# Side-chain swaps in a minibinder against CheW

The target is the chemotaxis protein CheW from Paenibacillaceae.

Target sequence: MAADTKTIVFSIGTEEYGIEVEHVKTIERMMPMTRVPKTPPFVKGVVNLRGVVVPVIHLASRFGLPENEPTENSRIVMVSVGDLEVGFIVDSANDVIDVNADRIEEPPEVVGGIRAKYLRGIAKVGENRLLVMLNLSEVLNKSEIIQLEQMED

Starting binder sequence: HSPENYSPSIKEKMKQVEDIFKEYLKLSEETDDEEEFLELKYELWSKMMDVYLEYKEENKANPDEDEILDFLNMILSYNQQVLDLGKRKFQ

The two are predicted to dock like this:
């Protein structure tokens, strides 16, 4: 049965989030960024990832949450959204788990200050462990995707 | 840090994943049926992640975060190669 999905687990603050692994290209340490003027505040700039210019956003800022100071555990999760490659700055990202789609429940309208439209749902992945599953297609709207595509090389 | 400084534990696991990947890449290249290709892709991912999780369990008492990240990224890279192959074959 192909109901289980391998999921990259990342954190923002004390909350754990999930992205299906098929959308994740790599997980990088923080690296120098070049700021790009006239972009939304959640867009932190671009990075040079082995010769490829990739736009980077701060996921907490995208969700309207406070940005934590970077630590040695901070990561850039490089994902694909359609043809766009984009990096998400998160507070940590080093776990992978199986998530059963049947155990993903619809979120309330707001979960931890984050609007439900950004979320696929809430998964119970352990006795006292909940995972906030992202709806990757809704994290960025069409105009934002177009703007970010213009930033890649 | 430098790959030659990897512990024997992770080197063994990385070799296992490399062997799994080579087997499945060959099968995926030979497959003309998209549904079978997707099944191979899922099986590959599951097998590689099982080895990765086994490595993490065996080293949970004294984890090396650099090795863990490198191993995960190796698996992600292999997964991306199969995804790219699927795009070339069926798109």
């Amino acid at each position: 049965m192909a109901a289980d999905t391998k999921t990259i687990v990342f954190s923002i603050g004390t909350e754990e989030y999930g992205i299906e692994v098929e959308h994740v290209k790599t997980i990088e340490r923080m690296m120098p960024m070049t700021r790009v003027p006239k972009t939304p505040p959640f867009v932190k700039g671009v990075v040079n990832l082995r010769g490829v210019v990739v736009p980077v956003i701060h996921l907490a800022s995208r969700f309207g949450l406070p940005e934590n100071e970077p630590t040695e555990n901070s990561r850039i999760v490089m994902v694909s959204v359609g043809d766009l490659e984009v990096g998400f700055i998160v507070d940590s990202a080093n776990d992978v788990i199986d998530v059963n789609a049947d155990r993903i429940e619809e979120p309330p309208e707001v979960v931890g200050g984050i609007r439900a439209k950004y979320l696929r749902g809430i998964a119970k992945v352990g006795e006292n462990r909940l995972l906030v599953m992202l709806n990757l297609s809704e994290v960025l709207n069409k105009s934002e995707i177009i703007q970010l595509e213009q930033m890649e090389d | 840090h430098s790959p030659e400084n990897y512990s024997p534990s992770i080197k063994e696991k990385m070799k296992q994943v490399e062997d799994i990947f080579k087997e499945y890449l060959k099968l995926s290249e030979e497959t003309d049926d998209e549904e079978e290709f997707l099944e191979l892709k899922y099986e590959l991912w599951s097998k590689m992640m099982d080895v990765y999780l086994e490595y993490k369990e065996e080293n949970k008492a004294n984890p090396d975060e650099d090795e863990i990240l490198d191993f995960l990224n190796m698996i992600l890279s292999y997964n991306q190669q199969v995804l790219d192959l699927g795009k070339r074959k069926f798109q």

All structures and binding changes described here are computed predictions, not experimental observations.

1. E65M scores below the starting design, which remains the template, meaning the best design so far. Glu65, on the binder's third helix, only grazes Asn94 in a target loop, whereas methionine packs against it. Closer contact brings no reward here, perhaps because a nonpolar side chain is a poor partner for a polar amide.

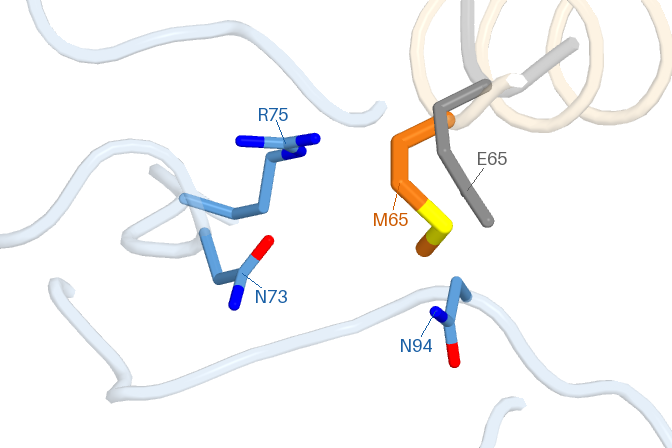
E65M beside target Asn73, Arg75 and Asn94, with the old side chain in gray, the new one in orange and target residues in blue. In every panel, a dashed line is a polar contact in that particular model; the text goes by what most predictions agree on, which may be fewer bonds.

2. L72F is predicted to be strongly deleterious. In the template, Leu72 on helix 3 packs against Val96 on a target strand. With phenylalanine, the complex cannot be modelled reliably. Both side chains are hydrophobic, so the likely problem is fit: a rigid aromatic ring may need more room than this site offers.

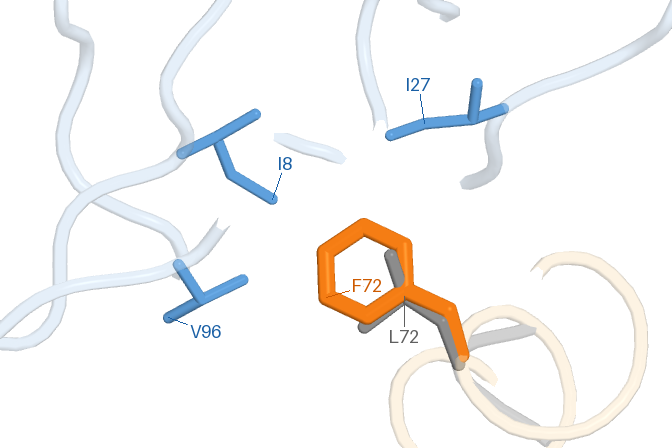
L72F with target Ile8, Ile27 and Val96.

3. L69M is inferior to the template by the score. Leu69, also on helix 3, rests against the target's Ile27 and Arg29. The variant has no dependable binding geometry, so its contacts are unknown. Branched leucine may fill this spot better than the more flexible, unbranched methionine.

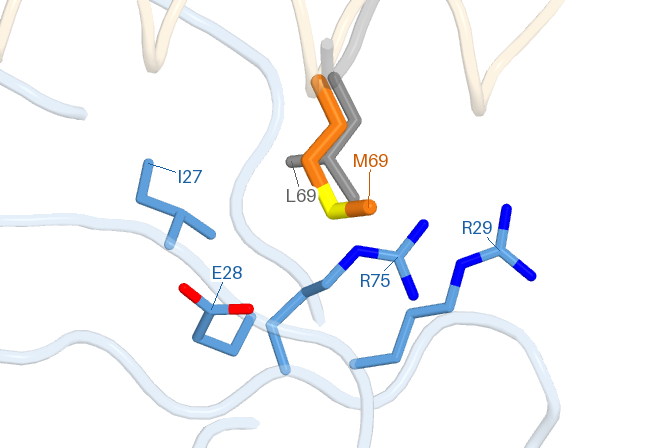
L69M with target Ile27, Glu28, Arg29 and Arg75.

4. N79F scores above the template. Asn79 on helix 3 makes no consistent contact with CheW, while phenylalanine packs against Glu22 in a target helix, plausibly covering the nonpolar part of that side chain. Elsewhere, the binder's Glu65 gains a hydrogen bond to target Asn94. Bringing an idle position into the interface probably helps, and this variant becomes the template.

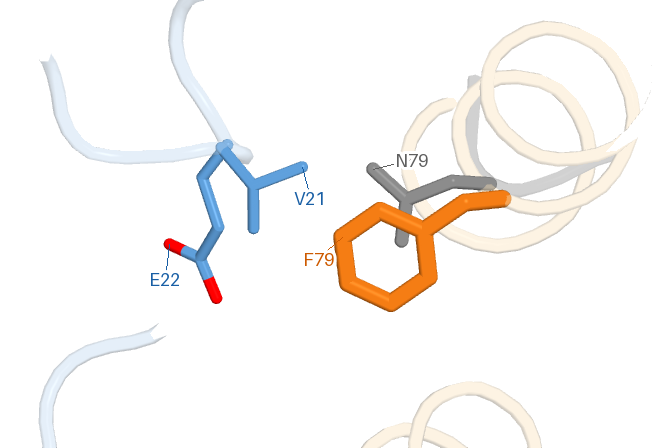
N79F with target Val21 and Glu22.

5. With N73M, the design falls far below the template in score. The binder's Asn73, on helix 3, hydrogen-bonds to the backbone of Ile27 on a target strand. Methionine has no amide to make that bond, and the variant cannot be placed on the target with confidence. Losing a precise polar anchor is a plausible cause.

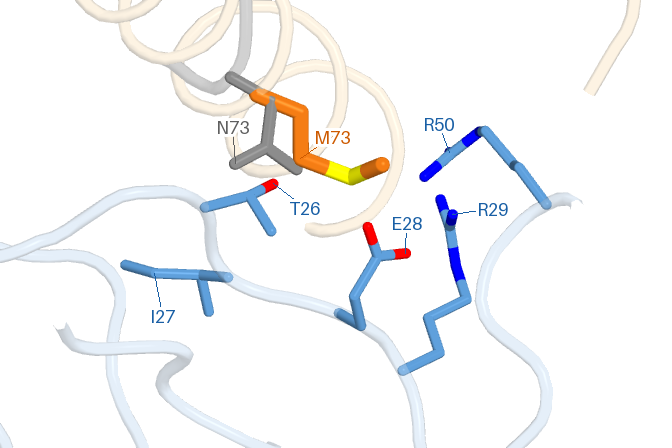
N73M with target Thr26, Ile27, Glu28, Arg29 and Arg50.

6. The swap L72R is far inferior by the score. It replaces the helix 3 leucine that packs on target Val96 with a long, charged side chain, and no trustworthy complex emerges. Burying a charge against a nonpolar surface is usually costly. Taken with L72F, this suggests that the site needs both hydrophobicity and modest size.

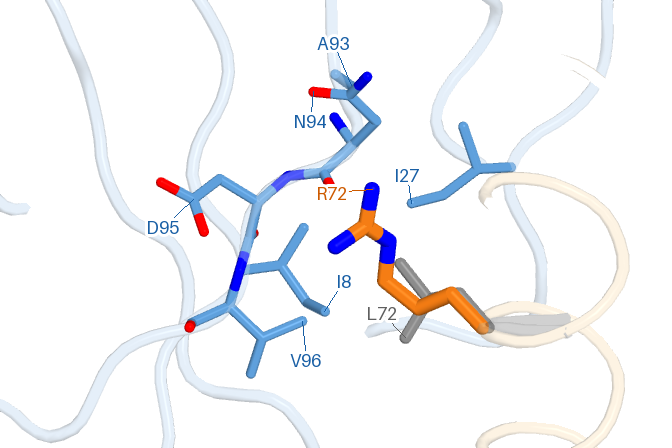
L72R laid onto the template's pose, with target Ile8, Ile27, Ala93, Asn94, Asp95 and Val96.

7. For N73D, the predicted effect is strongly deleterious. Aspartate has nearly the shape of asparagine, but it is charged and cannot donate a hydrogen bond. The template's link to the backbone of target Ile27 may depend on that donor, although the modelled arrangement is too uncertain to confirm it. Matching shape alone appears insufficient.

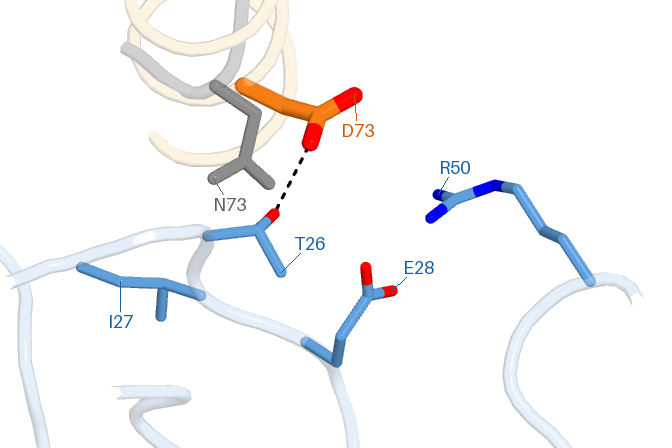
N73D with target Thr26, Ile27, Glu28 and Arg50.

8. L27K is predicted to be neutral. The binder's position 27 lies on helix 1, and neither leucine nor lysine makes lasting contact with CheW. That probably explains why so large a chemical change matters so little. The template keeps its leucine.

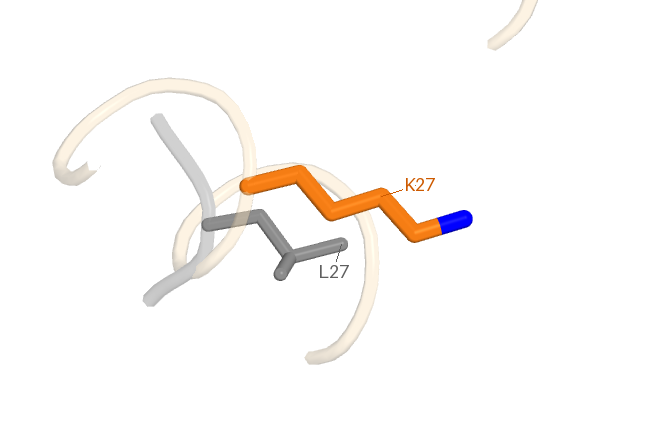
L27K, with no target residue near enough to be drawn.

9. Q80E scores below the template. In the current template, Gln80 on helix 3 hydrogen-bonds to the backbone of target Glu22 and Val24, and both hydrogen-bonds to and packs against target Lys25. Glutamate keeps the packing and forms a salt bridge with Lys25, but loses the backbone bonds. The new charge pair apparently does not make up for an amide that can both donate and accept.

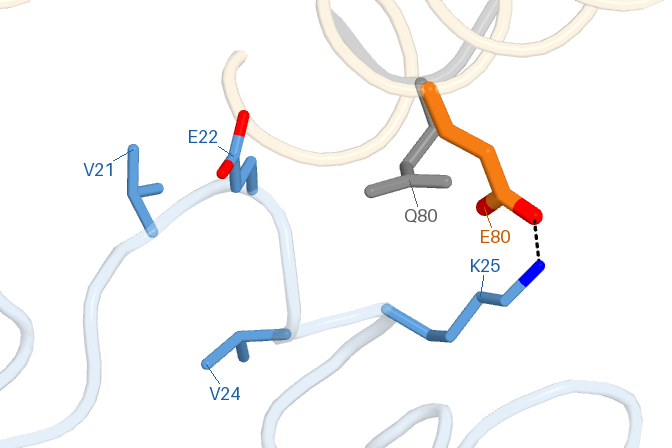
Q80E with target Val21, Glu22, Val24 and Lys25.

10. E65H is probably inferior by the score, though the call is uncertain. Histidine on helix 3 retains the hydrogen bond that Glu65 makes to target Asn94, so the contacts do not explain a drop. The template is unchanged.

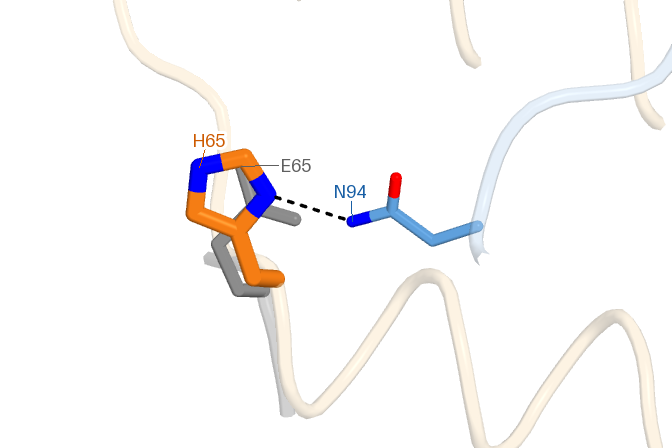
E65H with target Asn94.

11. The charge reversal E65K is predicted to be deleterious. Lysine gives up the bond to target Asn94 and instead forms a salt bridge with the target's Glu72 and a hydrogen bond with the target's Asn73. These new partners bring no net gain. Methionine, histidine and lysine all remove the negative charge at binder position 65, which may be what matters, although the contacts do not establish this.

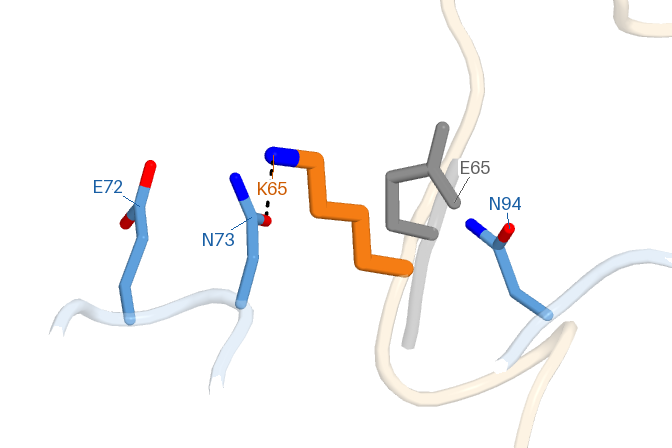
E65K with target Glu72, Asn73 and Asn94.

12. N73R scores far below the template. Arginine keeps the hydrogen bond to the backbone of target Ile27, packs on that residue and adds a salt bridge with target Glu28. The binder's Trp45 also gains packing on target Val96. However, the new positive charge lies close to the target's Arg29 and Arg50, and repulsion may outweigh the gains. Across all three swaps, the position seems to need a small, neutral side chain that can bond to the backbone.

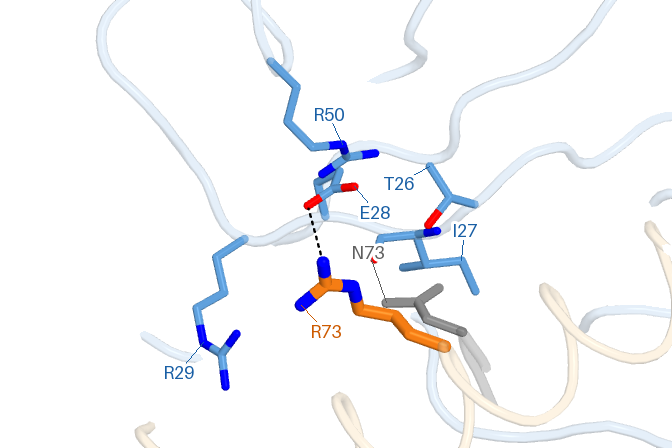
N73R with target Thr26, Ile27, Glu28, Arg29 and Arg50.

13. By the score, L76K is far inferior. Leu76 on helix 3 packs against target Ile27, and the lysine variant yields no credible docked structure. As with L72R, the likely cost is a charge placed where nonpolar side chains meet.

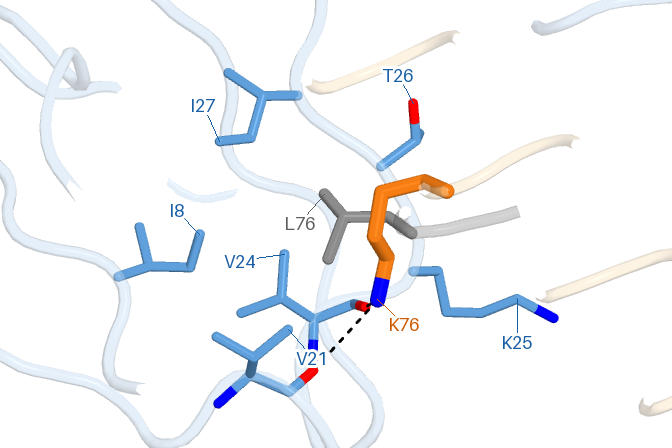
L76K with target Ile8, Val21, Val24, Lys25, Thr26 and Ile27.

14. L83K is predicted to be strongly beneficial. Leu83 on helix 3 only packs against target Glu22. Lysine preserves that packing and adds hydrogen bonds to the backbone of target Glu22 and Val24. Backbone carbonyls near the end of a helix are good partners for a positively charged donor, which may explain the gain.

The wider interface shifts too. On the binder's helix 2, Tyr42 gains a hydrogen bond to target Glu22, Ser46 gains one to target Lys6, and Trp45 packs on target Val96. Meanwhile, the binder's Glu65 loses its bond to Asn94, and its Phe79 no longer packs on Glu22. This variant, carrying N79F/L83K, becomes the template.

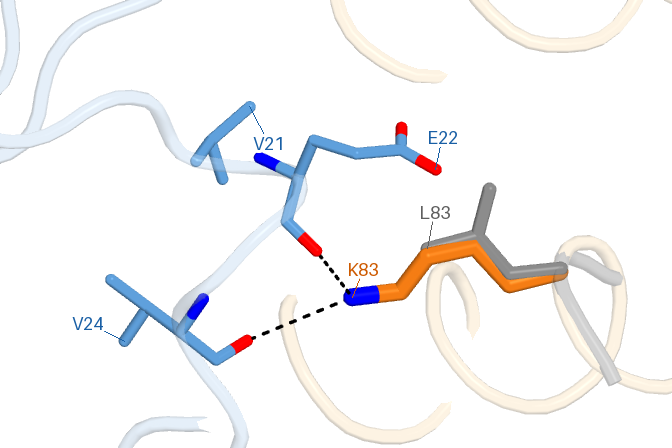
L83K with target Val21, Glu22 and Val24.

15. M49Q is superior by the score. Met49 on helix 2 packs against target Val96. Glutamine keeps that contact and adds a hydrogen bond to Asp98 on the same strand, so it seems well suited to a boundary between nonpolar and charged surface. Nearby, the binder's Tyr52 and Leu53 now pack on Val96 while its Leu72 ceases to, and Tyr52 also hydrogen-bonds to the backbone of target Asn94. The swap is carried forward.

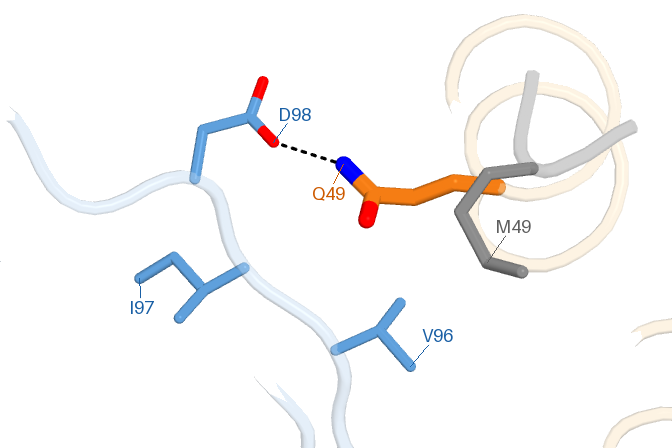
M49Q with target Val96, Ile97 and Asp98.

The best design overall is N79F/L83K/M49Q. It scores far above the starting binder, and its interface is predicted with confidence.

Final binder sequence: HSPENYSPSIKEKMKQVEDIFKEYLKLSEETDDEEEFLELKYELWSKMQDVYLEYKEENKANPDEDEILDFLNMILSYFQQVKDLGKRKFQ

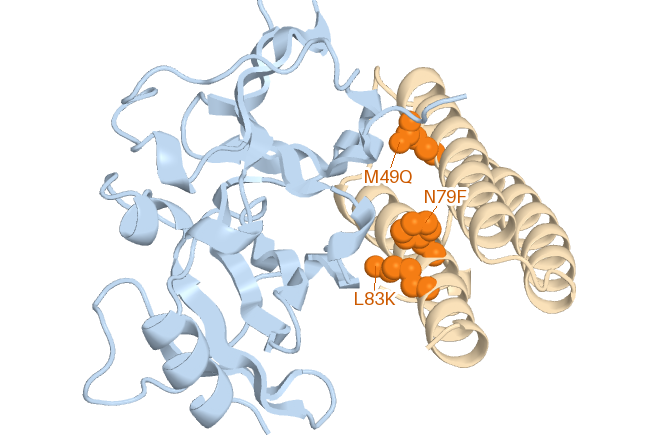
The final complex, with the target in pale blue, the binder in pale orange and the side chains that differ from the start as orange spheres.

Against CheW, the predictions favor a hydrophobic center supplied by binder helices 2 and 3. Leucines at 69, 72 and 76 meet target Ile27 in the final model, Trp45 covers target Lys6, Ile8 and Val21, and Tyr52 and Leu53 cover target Val96. An aromatic ring suits binder position 79, which ends up against target Val21.

Around that center, the predictions favor well-placed hydrogen bonds from the binder: Asn73 to the backbone of Ile27, Lys83 to the backbone of Glu22 and Val24, and Gln49 to Asp98. Glutamate remains the preferred residue at 65, where it bonds to Asn94 again in the final model, and glutamine is preferred over glutamate at 80. Salt bridges from the binder's Lys41 to Glu22, Lys56 to Asp95, and Asp66 and Asp70 to Arg29 complete the modelled interface, though no swap tests them.

The predictions disfavor a positive charge at binder positions 72 and 76, an aromatic ring at 72, methionine at 69, and replacing Asn73 with a nonpolar or charged residue. They also caution against judging a swap by a new salt bridge, since Q80E, E65K and N73R each gain one and still score below their template.